Target, an ATP-dependent endonuclease from Pirellulaceae (possibly a single domain of it): MLHANDSSLPNLAEMERCGELLFVPFGGGHVRAWAERLAPLARPEFHLYDHELPPETEFRLEAAKSVNLRPRCQAVLTKKRCLENYLHPEAIFAAGGIRVHFDDFDCVAELTARELYRQRPGEIAWQLQARRSQSRMANRAKRWLNTQAVENMTVALLDEQDREGEILSWMSTITELTTS

Starting design, a 65-residue minibinder: MKLKLILIVLDFYFFFDKEDWRKIVYLNGKRLEVAYSAKTGKTRTSVEKSKEPEDYIEIYRRKKR

Backbone model:
């Protein structure tokens, strides 16, 4: 989910269709491996990594530094923990009646999963669930956030959530790479 | 215009795609394939040598019942 990309979907999707860019999302694995994986194609690269939390943040900063050393490549980390943190709480509520409040470094997927569970609990309390079970529910919520809740984002809601204008900065960087 | 390709590498899933897809790029004697599963929200990639003489991109979408 790049709700910024979705809000600009005609431009970025059209650019991909025309062969001007290609979105390559991670399939998991170590960020270091992904920093260099596409280098043999010898094309400009823009990398966007979730900030996460230490110590993972440091690994991602190191990977971004590695990318930034290569010509015509730029990598940035999000300033918020994850891309889901750029979703507006009102968009989430509109999509499923889920009221969550979070700051920039909360795990929005987990908070959403906990609220969904609170509204329709199973027999075992959330905190007593196995970690694997909590992770499964959080991953399900993450998918819902990125496929359903994102549809309710507007420019106004995004401007409220992204007060620093990060998304515009990312688009500016991509544009610079396309023109060089 | 010749194939101008910029690679946008993302540390997150494209969950707003509700269908499986594959993207295949032939460029500079290499073949890149990126396959996305809508069920898992994950991708798999490969980069290997190619004898394809032309540079181009193919995108395939597969609807799920």
């Amino acid at each position: 989910m790049l709700h910024a990309n979705d809000s600009s979907l005609p431009n970025l999707a059209e650019m991909e269709r025309c062969g001007e860019l290609l979105f390559v999302p991670f399939g998991g694995g170590h960020v270091r491996a992904w920093a260099e994986r596409l280098a043999p194609l010898a094309r400009p690269e823009f990398h966007l990594y979730d900030h996460e939390l230490p110590p993972e943040t440091e690994f991602r900063l190191e990977a971004a530094k590695s990318v930034n050393l290569r010509p015509r490549c730029q990598a940035v980390l999000t300033k918020k923990r994850c891309l889901e943190n750029y979703l507006h709480p009102e968009a989430i509520f509109a999509a499923g009646g889920i009221r969550v409040h979070f700051d920039d470094f909360d795990c929005v997927a987990e908070l959403t999963a906990r609220e969904l569970y609170r509204q329709r609990p199973g027999e075992i309390a959330w905190q007593l669930q196995a970690r694997r079970s909590q992770s499964r529910m959080a991953n399900r919520a993450k998918r819902w956030l990125n496929t359903q809740a994102v549809e309710n984002m507007t420019v106004a809601l995004l401007d409220e959530q992204d007060r620093e204008g990060e998304i515009l900065s990312w688009m500016s960087t991509i544009t610079e790479l396309t023109t060089s | 215009m010749k194939l101008k390709l910029i690679l946008i590498v993302l540390d997150f899933y494209f969950f707003f795609d509700k269908e499986d897809w594959r993207k295949i790029v032939y460029l500079n004697g290499k073949r890149l394939e990126v396959a996305y599963s809508a069920k898992t929200g994950k991708t798999r990639t490969s980069v290997e040598k190619s004898k394809e003489p032309e540079d181009y991109i193919e995108i395939y979408r597969r609807k799920k019942r």

The site centered on two target strands, one around Leu22 and one around Phe46. The binder's first strand, Leu5 to Val9, made backbone hydrogen bonds to both. Its side chains pointed toward target Leu38 and Leu41 on one face and Ile174, Leu177 and Thr178 on the other. All structures and binding effects described here were computed, not measured.

In the first step, L5D+F16K+K23Y was expected to weaken binding greatly. The variant could not be placed reliably, so the starting design remained the parent sequence. Binder Leu5 had rested against target Leu21 and Leu22, Phe16 had touched target Met1, and Lys23 had formed a salt bridge with target Glu16. Putting charges at nonpolar contacts while removing an ion pair probably cost too much.

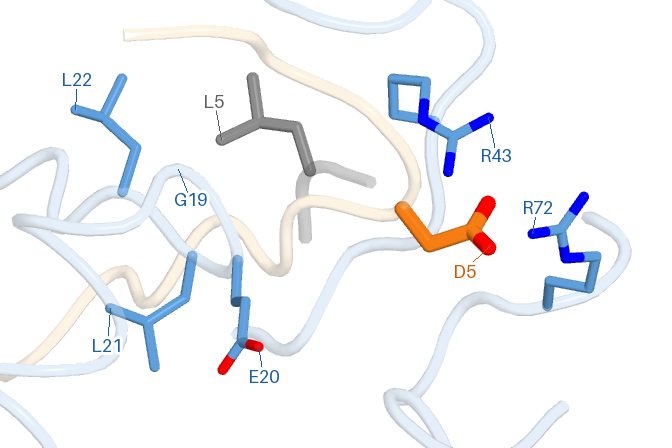
L5D overlaid on the earlier pose near target Leu21, Leu22 and Arg43, with the old side chain gray, the new one orange and target residues blue. Throughout, dashed lines are the polar contacts of just the one model drawn; the text counts only contacts that most of the models share.

With D11P+F15Y+L32N, the parent sequence was predicted to remain the better binder. Binder Asp11 had made a salt bridge with target Arg60 and a backbone hydrogen bond with Leu48, and proline kept neither. Asn32 lost the leucine's contact with target Leu38. Tyr15 reached target His3, Phe23 and Pro25, but the binder moved and its first strand lost backbone bonds.

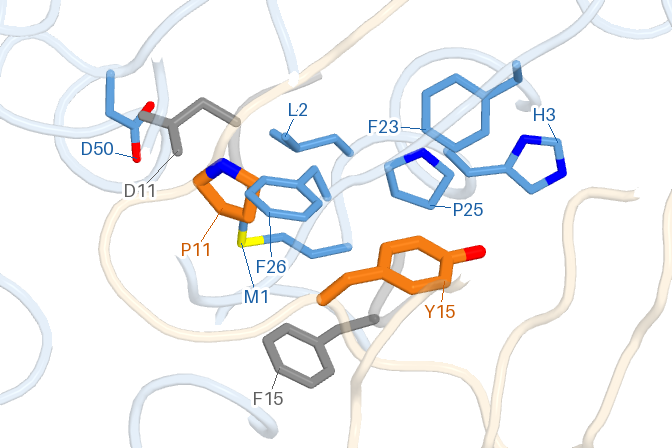
D11P and F15Y near target His3, Phe23, Pro25, Phe26 and Asp50.

The I6L variant was predicted to keep about the same affinity, and it was not adopted. Leucine preserved the backbone bonds to target Glu20 and Leu22 and extended to Leu21, Glu45 and Ile174, while binder Ile8 and Val25 lost some packing. This spot apparently accepted either isomer.

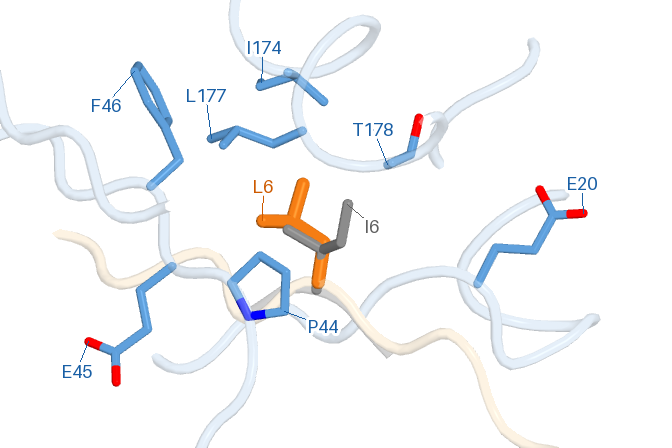
I6L near target Pro44, Ile174, Leu177 and Thr178.

V47F was classed as affinity-enhancing in the predictions and became the parent sequence. In the binder's fourth strand, valine had only grazed target Arg37 and Leu38. The larger ring lay against target Leu38, Pro40 and Leu41, probably covering a nonpolar patch that valine was too short to reach.

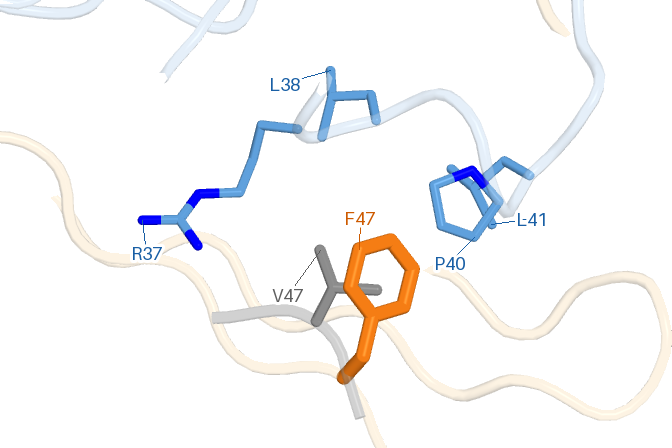
V47F beside target Arg37, Leu38, Pro40 and Leu41.

For L5I+L7F+F15P, computed affinity was roughly retained, and the parent sequence stayed. Binder Ile5 kept the contacts with target Leu21 and Leu22, Phe7 sat where leucine had among target Leu22, Leu38 and Leu41, and Pro15 still touched target Arg143. These hydrophobic exchanges seemed to add little.

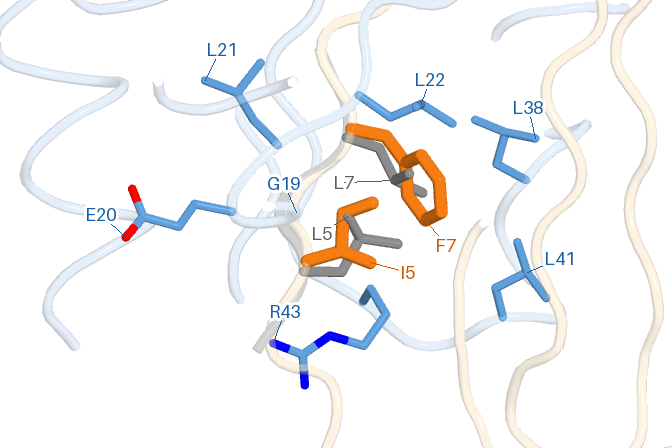
L7F and L5I among target Leu21, Leu22, Leu38 and Leu41.

F14T+K23D+L32I was expected to reduce binding sharply. Binder Asp23 replaced the salt bridge to target Glu16 with a pairing of like charges, a plausible source of repulsion. Ile32 no longer reached target Leu38. Thr14 found target Pro25 and Phe26, but the binder shifted and lost hydrogen bonds from its first strand.

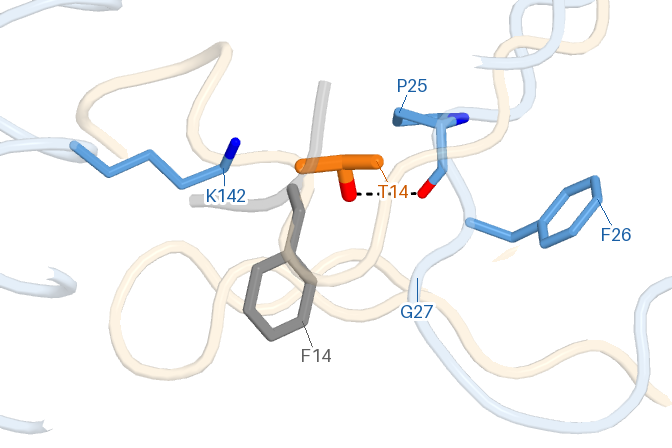
F14T near target Pro25, Phe26, Gly27 and Lys142.

The parent sequence was predicted to outperform I6W+V9Q+D11H+K18Y. Binder Trp6 moved to the target's Leu38 and Leu41 face, giving up backbone bonds to Glu20 and Leu22, and Gln9 lost those to target Phe46 and Leu48. His11 and Tyr18 removed salt bridges to target Arg60 and Glu151, respectively. Poorer strand pairing and lost ion pairs could both have contributed.

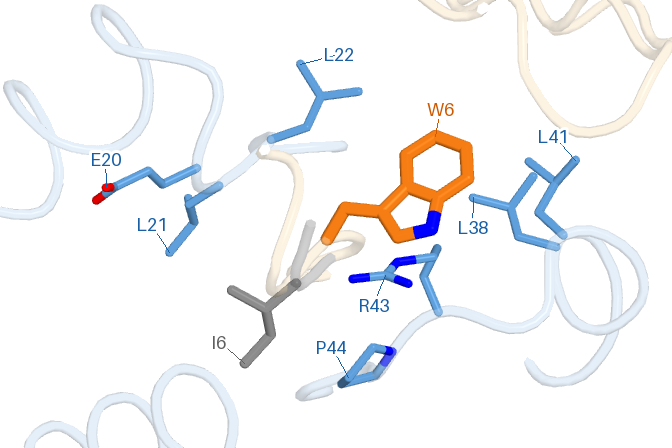
I6W near target Leu22, Leu38, Leu41 and Pro44.

The K18D+W21Y+A35G+F47V variant lost modelled affinity. Returning to Val47 gave up the ring's hold on target Leu38, Pro40 and Leu41, consistent with the earlier gain from phenylalanine. Binder Asp18 also lost the salt bridge to target Glu151, and Tyr21 hardly reached target Pro25. Position 35 had no lasting target contact in either form.

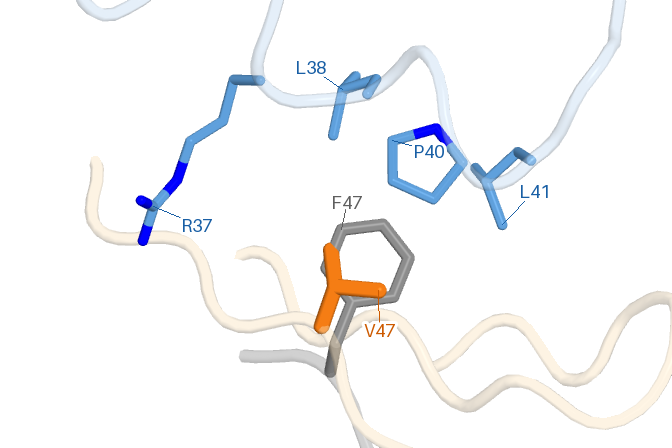
F47V beside target Arg37, Leu38, Pro40 and Leu41.

I6L+L10P+F14Y+I57L was classed as a predicted improvement and became the parent sequence. The binder's first strand slid by one residue. Leu5 took over the old place of Ile6 near target Ile174, Leu177 and Thr178, while Leu6 entered the pocket of target Leu22, Leu38 and Leu41. Pro10 met target Leu48, Asp50 and Leu83, Tyr14 hydrogen-bonded to target Glu16, and Leu57 stayed by target Gly19. I6L alone had been neutral earlier, so the gain could be credited only to the set.

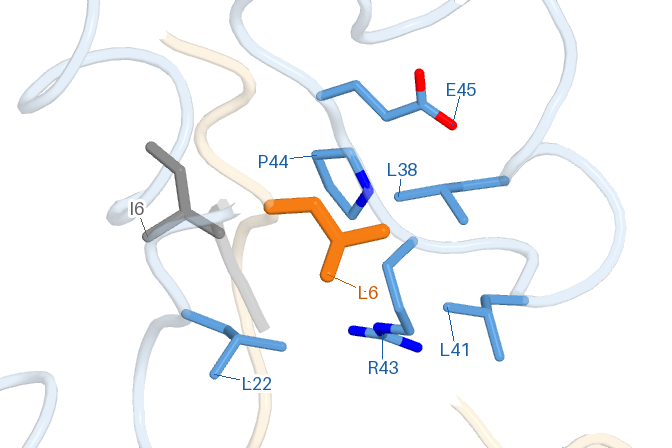
I6L near target Leu22, Leu38 and Leu41, with the old binder overlaid on the new pose.

For K4H+L5V+F12V, computed affinity fell far below that of the parent sequence. The binder docked differently. Val5 left the leucine's site by target Ile174 and Leu177 for Phe26 and His47, and His4 paired with target Leu48 instead of Glu20. Val12 lost the ring's contacts with target Phe23 and Leu83. The smaller side chains may have anchored the previous alignment less well.

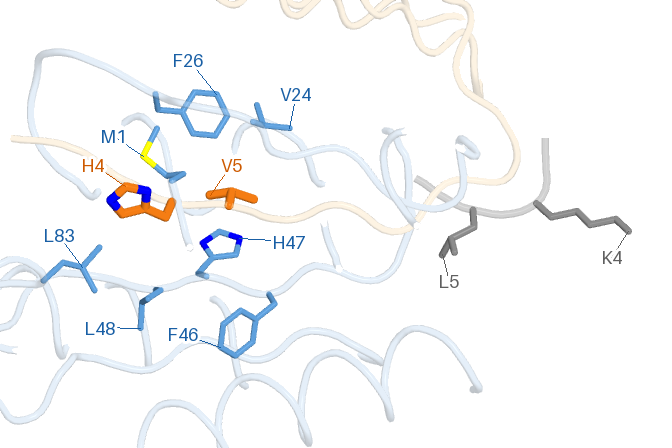
L5V and K4H near target Phe26, His47 and Leu48, with the old binder overlaid on the new pose.

L6I+Y13V+F47Y+L57H was expected to weaken binding severely. Binder Ile6 kept its backbone bonds but lost contact with target Leu22 and Glu45. Val13 retained little of the tyrosine's broad contact, which had included target Met1, His3 and Val150. Tyr47 and His57, both more polar than what they replaced, made no stable target contact in the shifted complex.

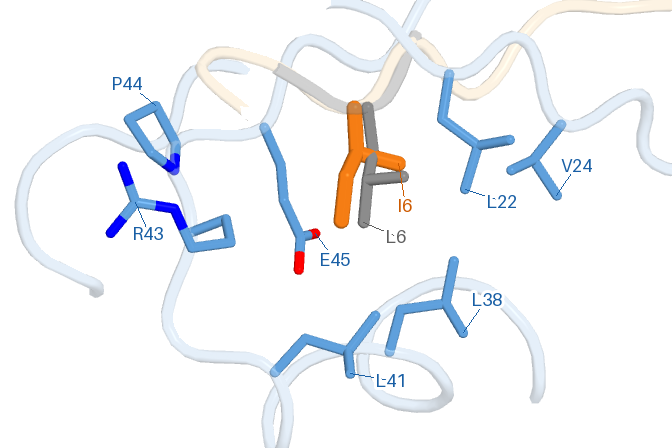
L6I among target Leu22, Leu38, Leu41 and Glu45.

Against L6Q+V25M+T43L, the parent sequence was by far the better predicted binder. No dependable complex emerged. Binder Val25 had only brushed target Leu22, and Thr43 had touched target Pro25. A polar glutamine in the leucine-lined pocket of Leu6 was a likely liability, though the step did not isolate it.

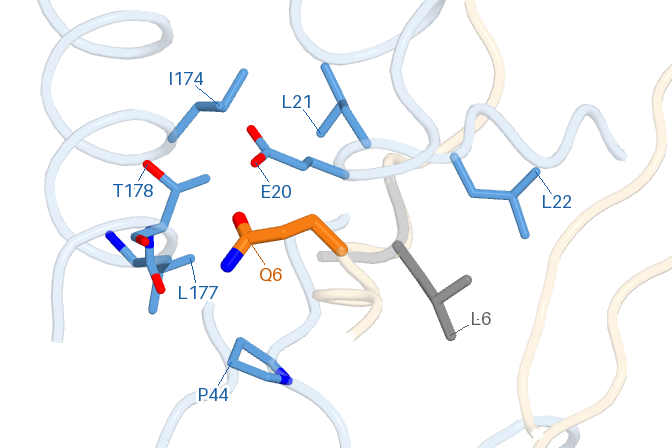
L6Q with target Leu21, Leu22, Pro44 and Leu177.

The K4I+L5H+F12W+K23W variant lost much of its modelled affinity. Binder His5 no longer reached target Ile174 or Leu177, Ile4 paired with target Gly19 instead of Glu20, and Leu6 slipped back toward its original partners. Trp12 left target Phe23 and Leu83, and Trp23 gave up the salt bridge to target Glu16. Histidine may have been too polar to hold the strand in register.

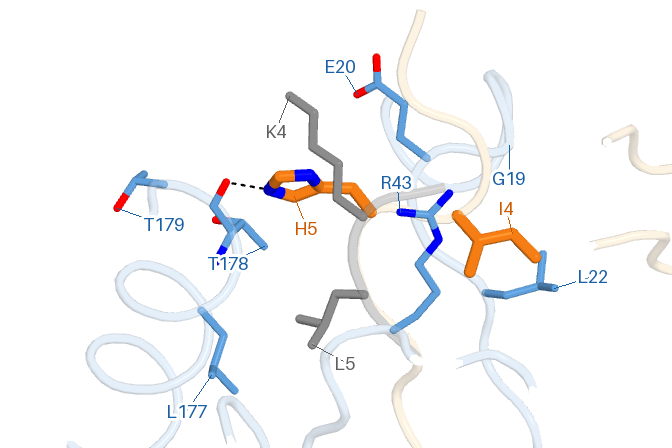
L5H and K4I near target Gly19, Glu20, Arg43 and Thr178.

L5K+L6A+F12S+F16P was classed as strongly affinity-reducing in the predictions. The strand reverted to its original register, with binder Lys5 near target Glu20, Ala6 by target Leu177, and Leu7 back in the target's Leu38 pocket. Ser12 traded nonpolar packing for hydrogen bonds to target Phe26, and Pro16 lost target Arg143. Removing both leucines plausibly undid the newer alignment.

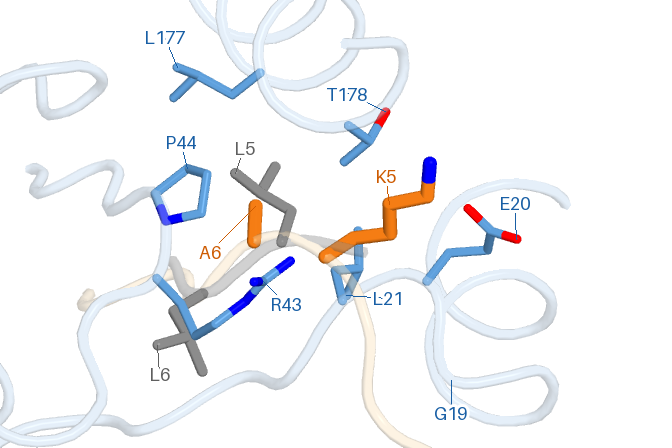
L6A and L5K near target Glu20, Pro44 and Leu177, with the old binder overlaid on the new pose.

For F16P alone, computed affinity was greatly diminished. The binder's loop phenylalanine had rested against target Arg143, Asn146 and Thr147, whereas proline made no persistent contact. Neighboring Phe15 also came away from target Phe23 and Pro25. In this sequence, proline seemed to disturb the surrounding loop as well as remove a ring.

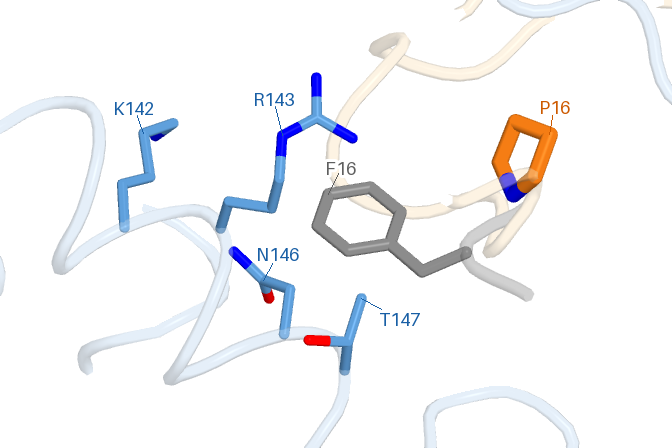
F16P near target Lys142, Arg143, Asn146 and Thr147.

L6N was expected to weaken binding greatly. Asparagine preserved the backbone bonds to target Pro44 and Phe46, but its side chain touched only Leu38, losing Leu22, Leu41, Arg43 and Glu45. Binder Asn28 also lost its hydrogen bonds to target Pro40 and Leu41. This single substitution suggested that strand pairing was not enough without nonpolar filling of the pocket.

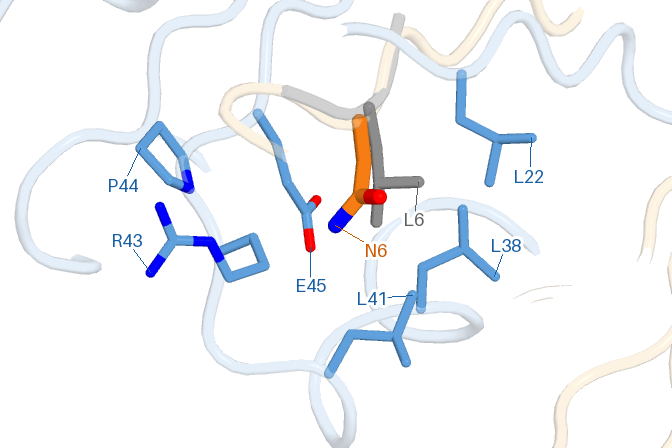
L6N among target Leu22, Leu38, Leu41 and Arg43.

L5I+F15P+F16P was predicted to outperform the parent sequence and was adopted. Binder Ile5 kept the backbone bonds and the contacts with target Ile174, Leu177 and Thr178, and added Leu21. Pro15 had no stable target contact, while Pro16 touched target Thr147. Elsewhere, binder Lys4 formed a salt bridge with target Glu20, as it had with F16P alone. The contacts did not explain why F16P fared so differently here, though adjacent prolines may have reshaped the loop.

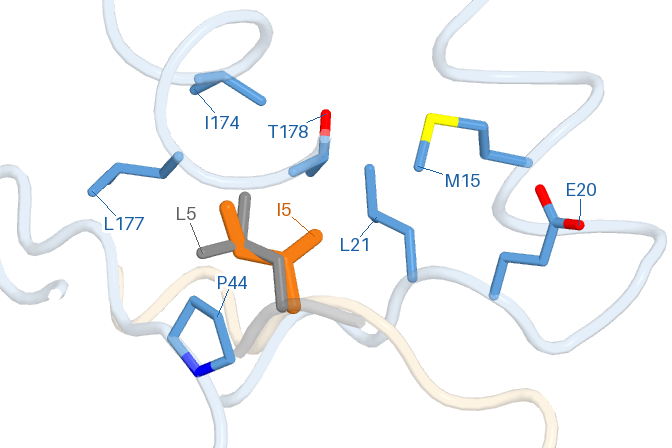
L5I among target Leu21, Pro44, Ile174, Leu177 and Thr178.

That variant was the best overall, with predicted binding far better than the starting design's and a confidently modelled interface. It carried L5I+I6L+L10P+F14Y+F15P+F16P+V47F+I57L.

Final design: MKLKILLIVPDFYYPPDKEDWRKIVYLNGKRLEVAYSAKTGKTRTSFEKSKEPEDYLEIYRRKKR

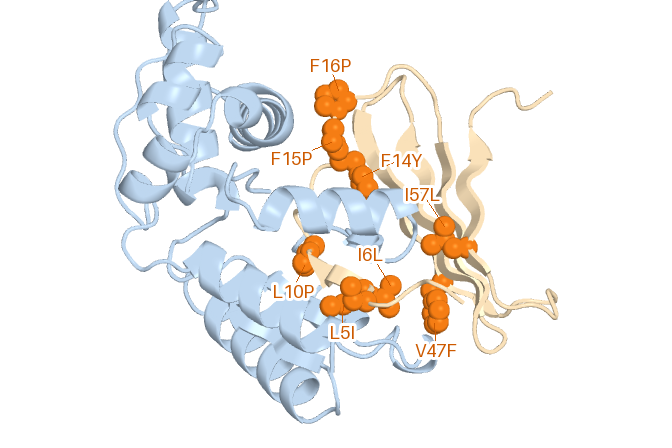
The final complex, with the target pale blue, the binder pale orange and side chains that differ from the start as orange spheres.

The predictions favored a hydrophobic binder strand, positions 5 to 9, hydrogen-bonded to both target strands. In the final register, they favored isoleucine or leucine at position 5, facing target Ile174 and Leu177, and leucine at position 6, among target Leu22, Leu38 and Leu41. Binder Leu7 and Ile8 continued the packing on alternate faces. Phenylalanine was preferred to valine at position 47, over target Leu38, Pro40 and Leu41. Lysine at position 23 complemented target Glu16, and Pro10, Phe12, Tyr13 and Tyr14 supplied loop contacts, although none of these was tested alone.

The predictions disfavored polar or charged side chains at positions 5 and 6, most clearly Asn6. An acid at position 23 and smaller residues at positions 12 and 13 appeared only in poorly performing combinations. Proline at position 16 was unfavorable alone and was favored only together with Ile5 and Pro15.